Our target is a DUF4406 domain-containing protein from Vibrio, or possibly one domain of it: MCKTSLTLEDLKQLRKDEGRLTIYISGAMTGHKNFNHSEFFRVEDIIKEAGHIPLNPARNPKGLKYEQYMKLSFSDLFVSNAIVRLSGWMNSKGALAEVFAAHSLGLKIIDER

We start from a minibinder of 76 residues, arranged in five helices: DAVEKYMQSEEFKKTLKYEEQKEGMNQEERDKSFVEFVKENYGLELLKKLLADYEDSEDPEEKQLMEAIKKELEKQ

Modelled complex:
Amino acid sequence: MCKTSLTLEDLKQLRKDEGRLTIYISGAMTGHKNFNHSEFFRVEDIIKEAGHIPLNPARNPKGLKYEQYMKLSFSDLFVSNAIVRLSGWMNSKGALAEVFAAHSLGLKIIDER
Amino acid sequence: DAVEKYMQSEEFKKTLKYEEQKEGMNQEERDKSFVEFVKENYGLELLKKLLADYEDSEDPEEKQLMEAIKKELEKQ
Repeated sequence: MCKTSLTLEDLKQLRKDEGRLTIYISGAMTGHKNFNHSEFFRVEDIIKEAGHIPLNPARNPKGLKYEQYMKLSFSDLFVSNAIVRLSGWMNSKGALAEVFAAHSLGLKIIDER
Repeated sequence: DAVEKYMQSEEFKKTLKYEEQKEGMNQEERDKSFVEFVKENYGLELLKKLLADYEDSEDPEEKQLMEAIKKELEKQ
């Protein structure tokens, strides 16, 4: 009972308890120890396998400015039921803004671990 | 348009300013700044929730941040 937040392990139970959720994946895209493009897709697959709908920002076009990425992210967040916080999100440019917006919107919070 | 409205909001503007300020900081400074930002903009309850979620983390950087949160909560 070390952790009170939901994790990826809870997704199948959530599917049973709450039905299909739309889940945004938030985390660092570059410059982090834990490289991250493949983690977004790994987590996407876990979400799909549990019967949920992932929204994966790693599919966004490259070369956009920060504000453009944030506009895309908020568009997805506003239609999401939940957010997955990838490891390292607290130090990640962009992910922090996404998690705080999700908190303000009252989204369900799910941690990678 | 809800997205355009959010991006003009004081909440988002404060987050952008905070992100800019972090770029010159070392990790200890970033942890302290994170704690103050969350406290000021989202309150002690979010700090308590983060501590509950991450207190037993094995990640050294997360452990260090949780200690900074503990210290702040003890002042209250």

The site is largely hydrophobic, with polar edges. Binder helix 1 lies against the target's F74 and F78, helices 2 and 3 cover the target's L96, A97 and F100, and helices 4 and 5 reach the target's W89 and M90. Around these surfaces the target offers polar partners, including T4, S5, R85, N91, K93 and D111.

All structures and binding effects here are computed, and however plausible, none has been measured. Every mutation is in the binder, and each mutant is made from and compared with the best design so far, which we call the template.

We begin with E20D, which is predicted to leave binding about the same. E20, in helix 2, has no steady contact with the target, and the shorter aspartate only grazes the target's K93. The charge is preserved and little is gained or lost at the interface, which probably accounts for the result. The starting design remains the template.

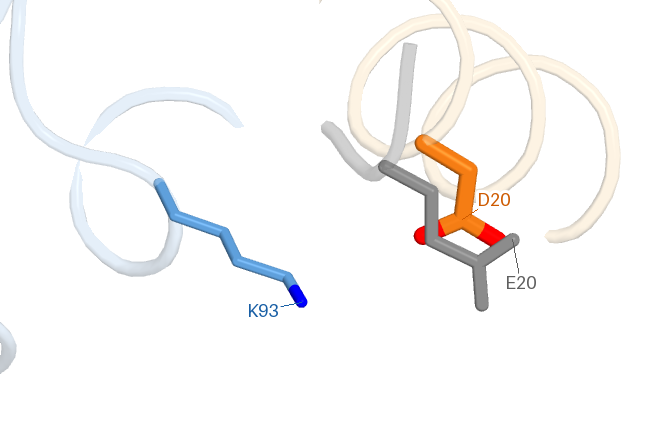
E20D beside the target's K93, with the old side chain in gray, the new one in orange and the target residue in blue. Only one of the repeated predictions is pictured each time, with dashes for its possible hydrogen bonds; the text goes by what most predictions agree on, which may be fewer bonds.

Next is V3I, and it is predicted to impair binding severely. V3, in helix 1, rests against the target's K71, F74, S75 and F78. With isoleucine there, the binder cannot be placed on the target with confidence, so we have no new contacts to read. Both side chains are hydrophobic and beta-branched, and they differ by a single carbon, which suggests a space too snug for the larger one. We keep the valine.

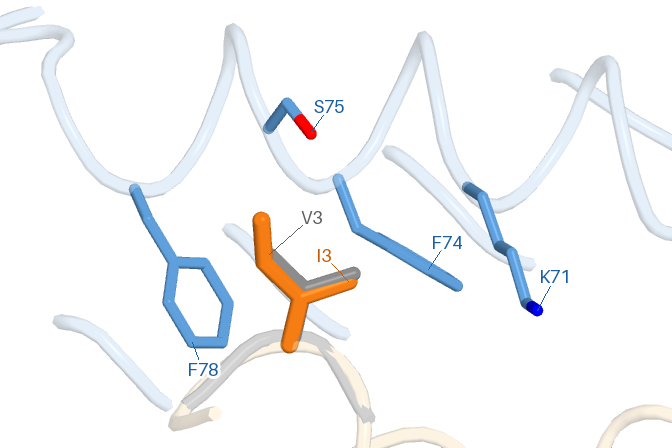
V3I among the target's K71, F74, S75 and F78.

In helix 4 we try L50D, a mutation predicted to impair binding greatly. The leucine lies against the target's W89, and the aspartate mutant has no reliable bound arrangement. A tryptophan ring is a natural partner for leucine, whereas a carboxylate pays heavily for shedding water beside a nonpolar surface. That mismatch is a likely cause, and L50 stays.

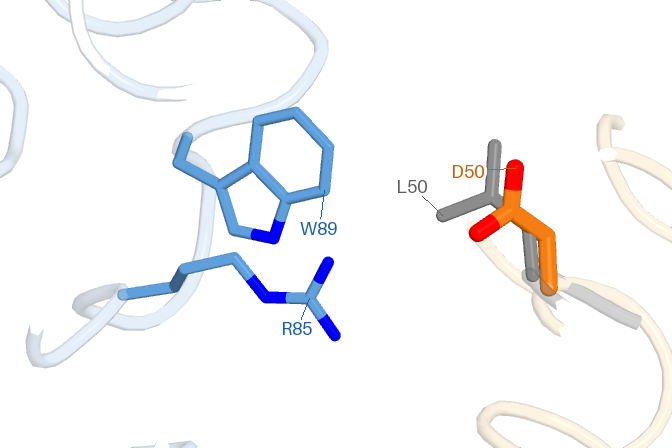
L50D laid onto the template's pose, with the target's R85 and W89.

D56T, in the loop after helix 4, is predicted to impair binding. The aspartate only brushes the target's C2, yet with threonine the binder's placement becomes uncertain. So faint a contact does not explain the loss. Aspartate often suits tight turns, so the effect may lie in the binder's own shape. The template is unchanged.

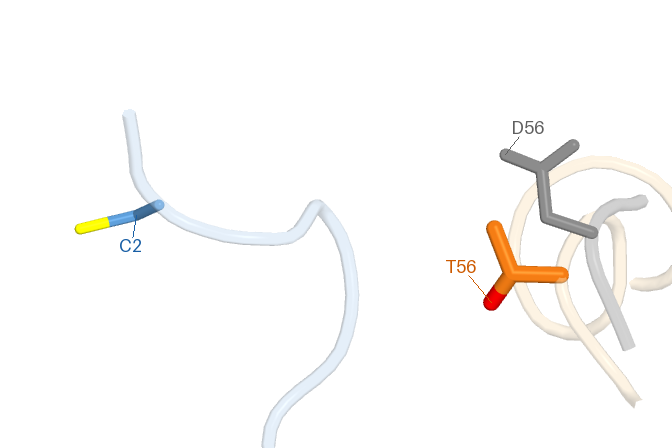
D56T near the target's C2.

With Y18L, in helix 2, we have a mutation predicted to impair binding markedly. The tyrosine rests on the target's L96, and with leucine it is unclear where the binder sits. Leucine is hydrophobic too, but it is shorter and lacks a flat ring, so it may fail to fill the same space, either against the target or within the binder. We hold on to Y18.

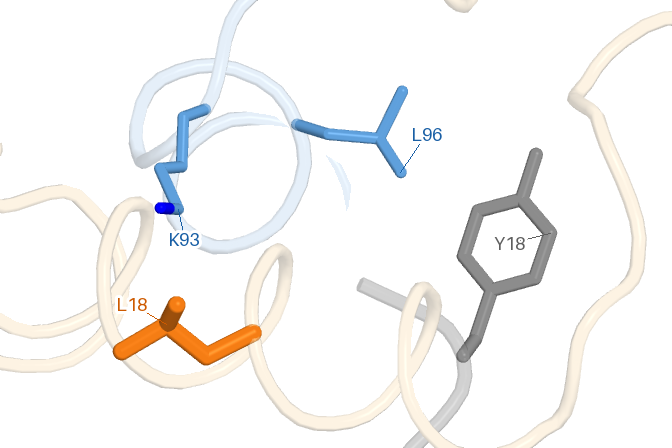
Y18L overlaid on the template's pose, with the target's K93 and L96.

Back in helix 4, K49Q is predicted to improve binding. The lysine has no lasting contact with the target, and the glutamine just reaches the target's T4. One helical turn along, the binder's D53 gains hydrogen bonds to the backbone of target T4 and to target S5, while the binder's Y54 stops packing against target R85.

The benefit may therefore be indirect: removing a nearby positive charge could leave D53 freer to engage the target's N-terminal segment. This mutant becomes the template.

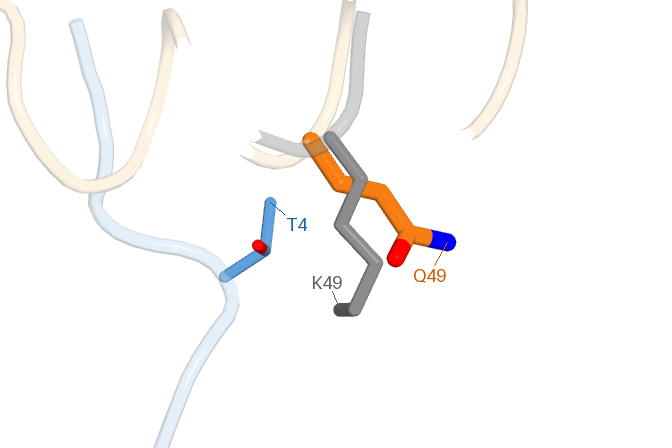
K49Q alongside the target's T4.

Now we reverse a charge in helix 2 with E23R, which is predicted to impair binding sharply. E23 forms a salt bridge with the target's K93 in the starting design, although it has no steady contact in the current template. The arginine mutant yields no trustworthy complex. Repulsion from that lysine is a reasonable guess, since like charges need not touch to push each other away. We retain E23.

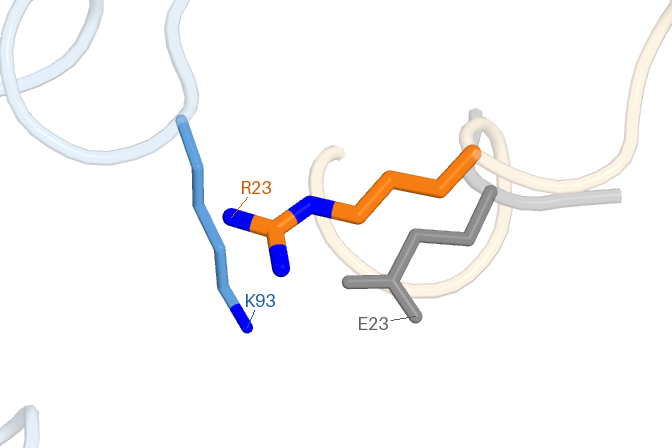
E23R superimposed on the template's pose, with the target's K93.

The mutation Y54N is predicted to impair binding by a wide margin. In the template, this helix 4 tyrosine hydrogen-bonds to the target's W89 and D111 and leans on the target's M90. With asparagine, no convincing placement emerges. Asparagine can also make hydrogen bonds, but it probably lacks the reach to make these ones, and it has no ring to lay against methionine. Y54 stays.

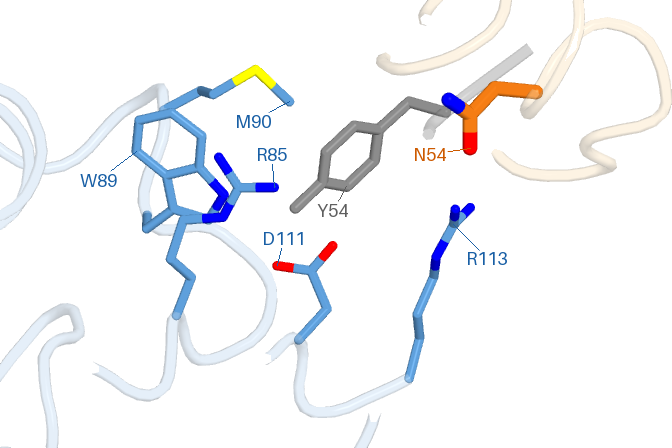
Y54N laid onto the template's pose, with the target's R85, W89, M90, D111 and R113.

Turning to helix 2, T15V is predicted to improve binding greatly. Threonine and valine both sit against the target's A97. Elsewhere, the binder's Y54 regains its packing on target R85, while the binder's E55 and E62 lose their contacts with target M1 and M90, respectively.

Valine has almost the shape of threonine, with a methyl in place of the hydroxyl. An alanine side chain offers a hydroxyl no partner, so the likely gain is a better chemical match in the same space. We carry T15V forward with K49Q.

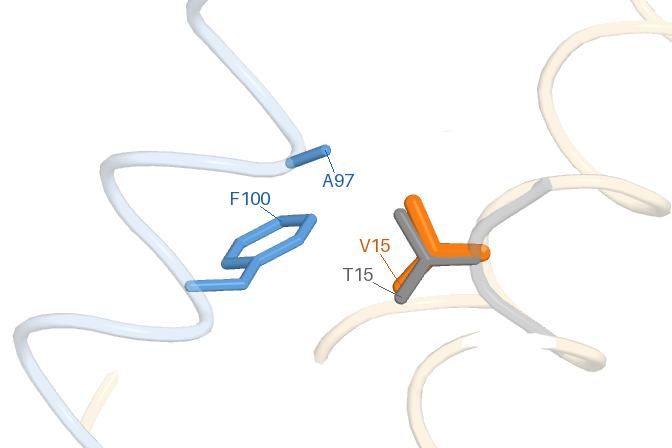
T15V with the target's A97 and F100.

In helix 5, A68V is predicted to make little difference to binding. Neither alanine nor valine holds a contact with the target. Elsewhere the binder's Q27 gains a hydrogen bond to target N91, and the binder's E62 returns to target M90, without any clear benefit. Position 68 seems to lie outside the interface, and we leave it as alanine.

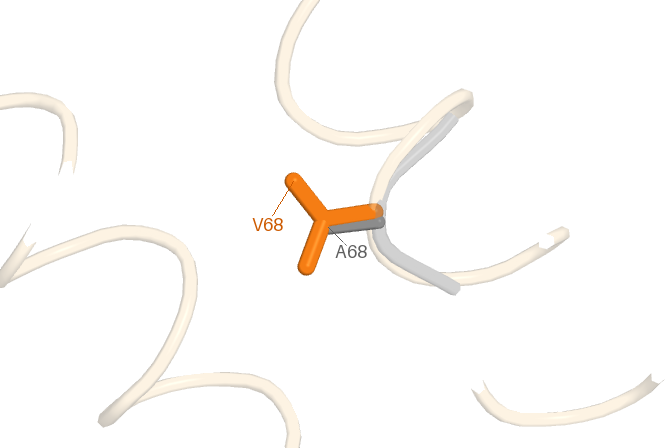
A68V, with no target residue close enough to be drawn.

Then comes F34K, in helix 3, predicted to impair binding drastically. The phenylalanine nestles against the target's M90 and L96, and the lysine mutant cannot be positioned reliably. Those partners are both nonpolar, so trading a broad ring for a flexible, charged chain probably costs packing and puts a charge where it is poorly solvated. We keep F34.

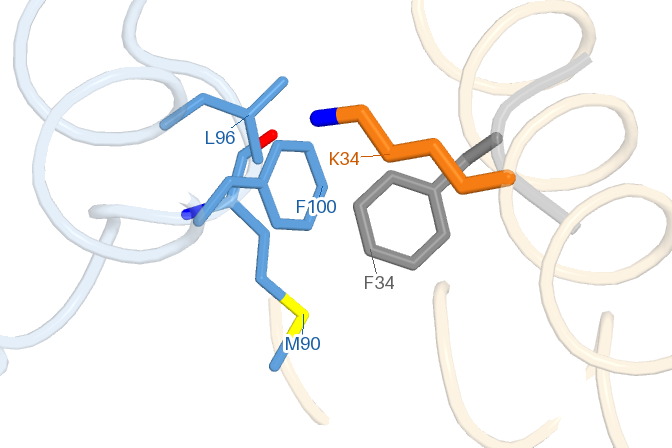
F34K overlaid on the template's pose, with the target's M90, L96 and F100.

Y6F removes a hydroxyl from helix 1 and is predicted to impair binding severely. Either ring packs against the target's F74, F78 and A101. The mutant even adds a hydrogen bond from binder E19 to target Y66, and packing of binder E62 on target M90.

The contacts do not explain this result. Notice that removing a hydroxyl is favored at position 15 and strongly disfavored here, so making an interface residue less polar is no general recipe. The template keeps its tyrosine.

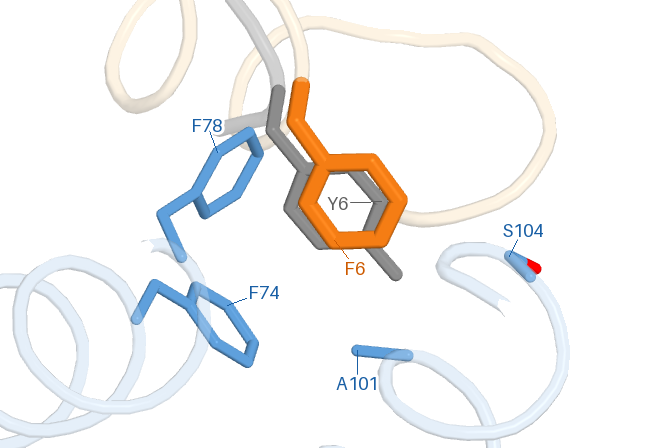
Y6F with the target's F74, F78, A101 and S104.

The next mutant combines L16K, E19T, E20D and K22R, all in helix 2, and is predicted to improve binding. At position 16, the leucine's packing on target Y66 is lost, and the lysine finds no steady partner. At position 19, glutamate lies against target K93, whereas threonine lies against target L96. D20 forms a salt bridge with target K93, where E20 has no stable contact. And while K22 only skims target M90 and L96, R22 hydrogen-bonds to the backbone of target M90 and to target N91, and rests against target L96.

Other residues adjust too. The binder's V15 gains packing on target F100, its E23 settles against target K93, and its Q27 hydrogen-bonds to target N91. Meanwhile the binder's M7 and F12 leave target M70, and its Y18 leaves target L96.

Arginine's guanidinium group is well suited to the polar groups of a loop, and aspartate complements lysine, so better polar pairing may outweigh the lost packing. But we cannot credit any one mutation, and E20D alone is predicted to be neutral in the starting design. All four pass into the template.

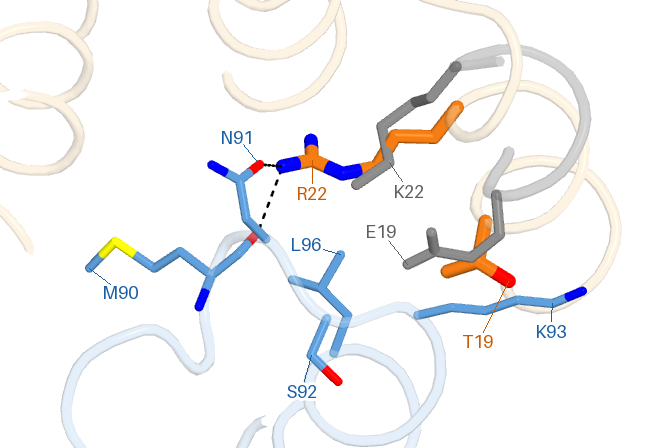
K22R and E19T with the target's M90, N91, S92, K93 and L96.

L51F, in helix 4, is predicted to leave binding essentially unchanged. The leucine lightly touches the target's M1, and the phenylalanine finds no lasting partner. The binder's D53 picks up packing on target T4 and a hydrogen bond to its backbone, with no evident advantage. This peripheral position appears to tolerate either hydrophobic side chain, and we keep the leucine.

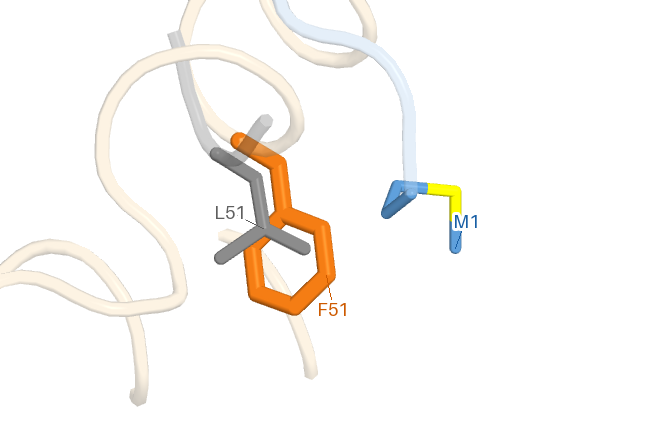
L51F near the target's M1.

We meet L50D again, now in the current template, and it is predicted to impair binding. The leucine's contact with target W89 gives way to a salt bridge between the aspartate and target R85. The binder's V3, K16 and Y18 gain packing on target K71, Y66 and F100, respectively. However, its E23 and Y42 come away from target K93 and H103, and its D53 loses a hydrogen bond to the backbone of target S5.

The penalty is milder this time, but both backgrounds favor leucine. A new salt bridge apparently cannot repay the loss of hydrophobic packing here, so L50 remains.

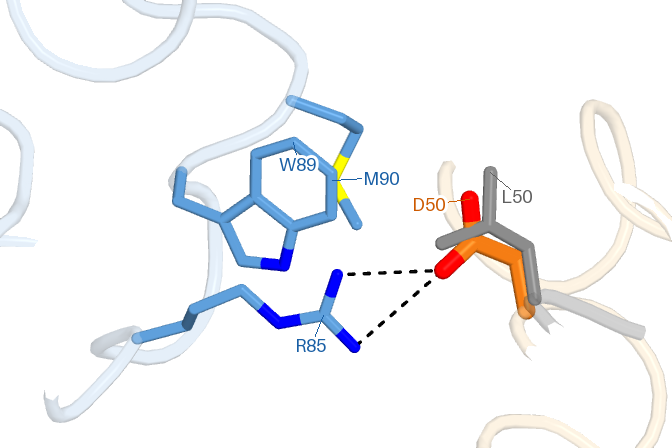
L50D with the target's R85, W89 and M90.

In helix 3, Q27D is predicted to have little effect on binding. Glutamine hydrogen-bonds to the target's N91, while aspartate makes no stable contact, and the binder's R22 also loses its bond to N91. These bonds may be exposed enough for water to replace them cheaply. The template stands.

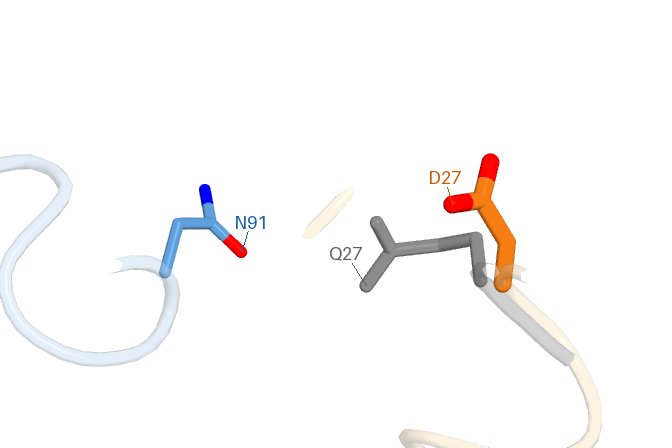
Q27D beside the target's N91.

At the same position, Q27A is predicted to keep binding about where it is. Alanine has no steady target contact, and the hydrogen bonds from binder positions 27 and 22 to target N91 disappear again. With two such different replacements tolerated, those bonds probably contribute little. We keep Q27.

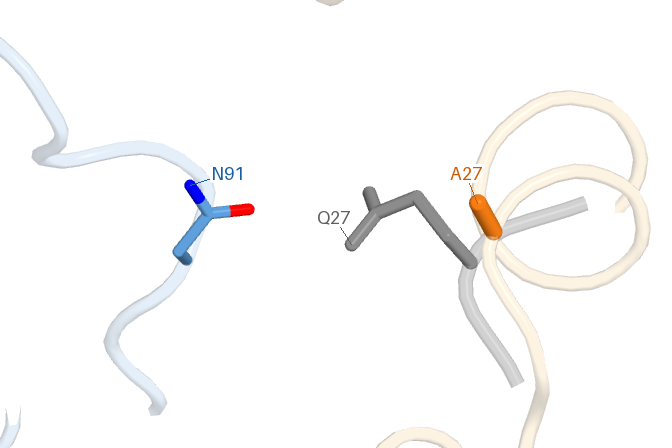
Q27A beside the target's N91.

The best design overall carries T15V, L16K, E19T, E20D, K22R and K49Q. Together they are predicted to improve binding greatly over the start, and the interface is modelled with confidence.

Here is its sequence: DAVEKYMQSEEFKKVKKYTDQREGMNQEERDKSFVEFVKENYGLELLKQLLADYEDSEDPEEKQLMEAIKKELEKQ

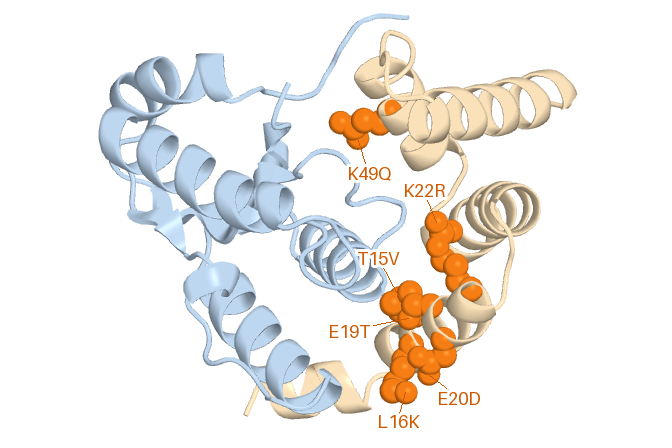
The whole final complex, with the target in pale blue, the binder in pale orange and the side chains that differ from the start as orange spheres.

So what does this target want from a binder? The predictions favor closely fitted hydrophobic side chains across the site: valine at binder position 3 and tyrosine at 6 against target F74 and F78, valine at 15 against target A97, phenylalanine at 34 against target L96, and leucine at 50 against target W89. They favor tyrosine at 54, which both packs and hydrogen-bonds, and tyrosine over leucine at 18, although that ring has no steady target contact in the final design.

At the edges, they favor glutamine over lysine at binder position 49, aspartate over threonine at 56, and the group of K16, T19, D20 and R22, whose separate contributions we do not know. Positions 27, 51 and 68 tolerate the changes tried.

What the predictions tell us to avoid is charge at the hydrophobic positions 34 and 50, arginine at 23 near target K93, and a short polar side chain at 54. They also warn against assuming that a conservative mutation is safe, since one extra carbon at position 3 or one missing hydroxyl at position 6 is predicted to impair binding severely.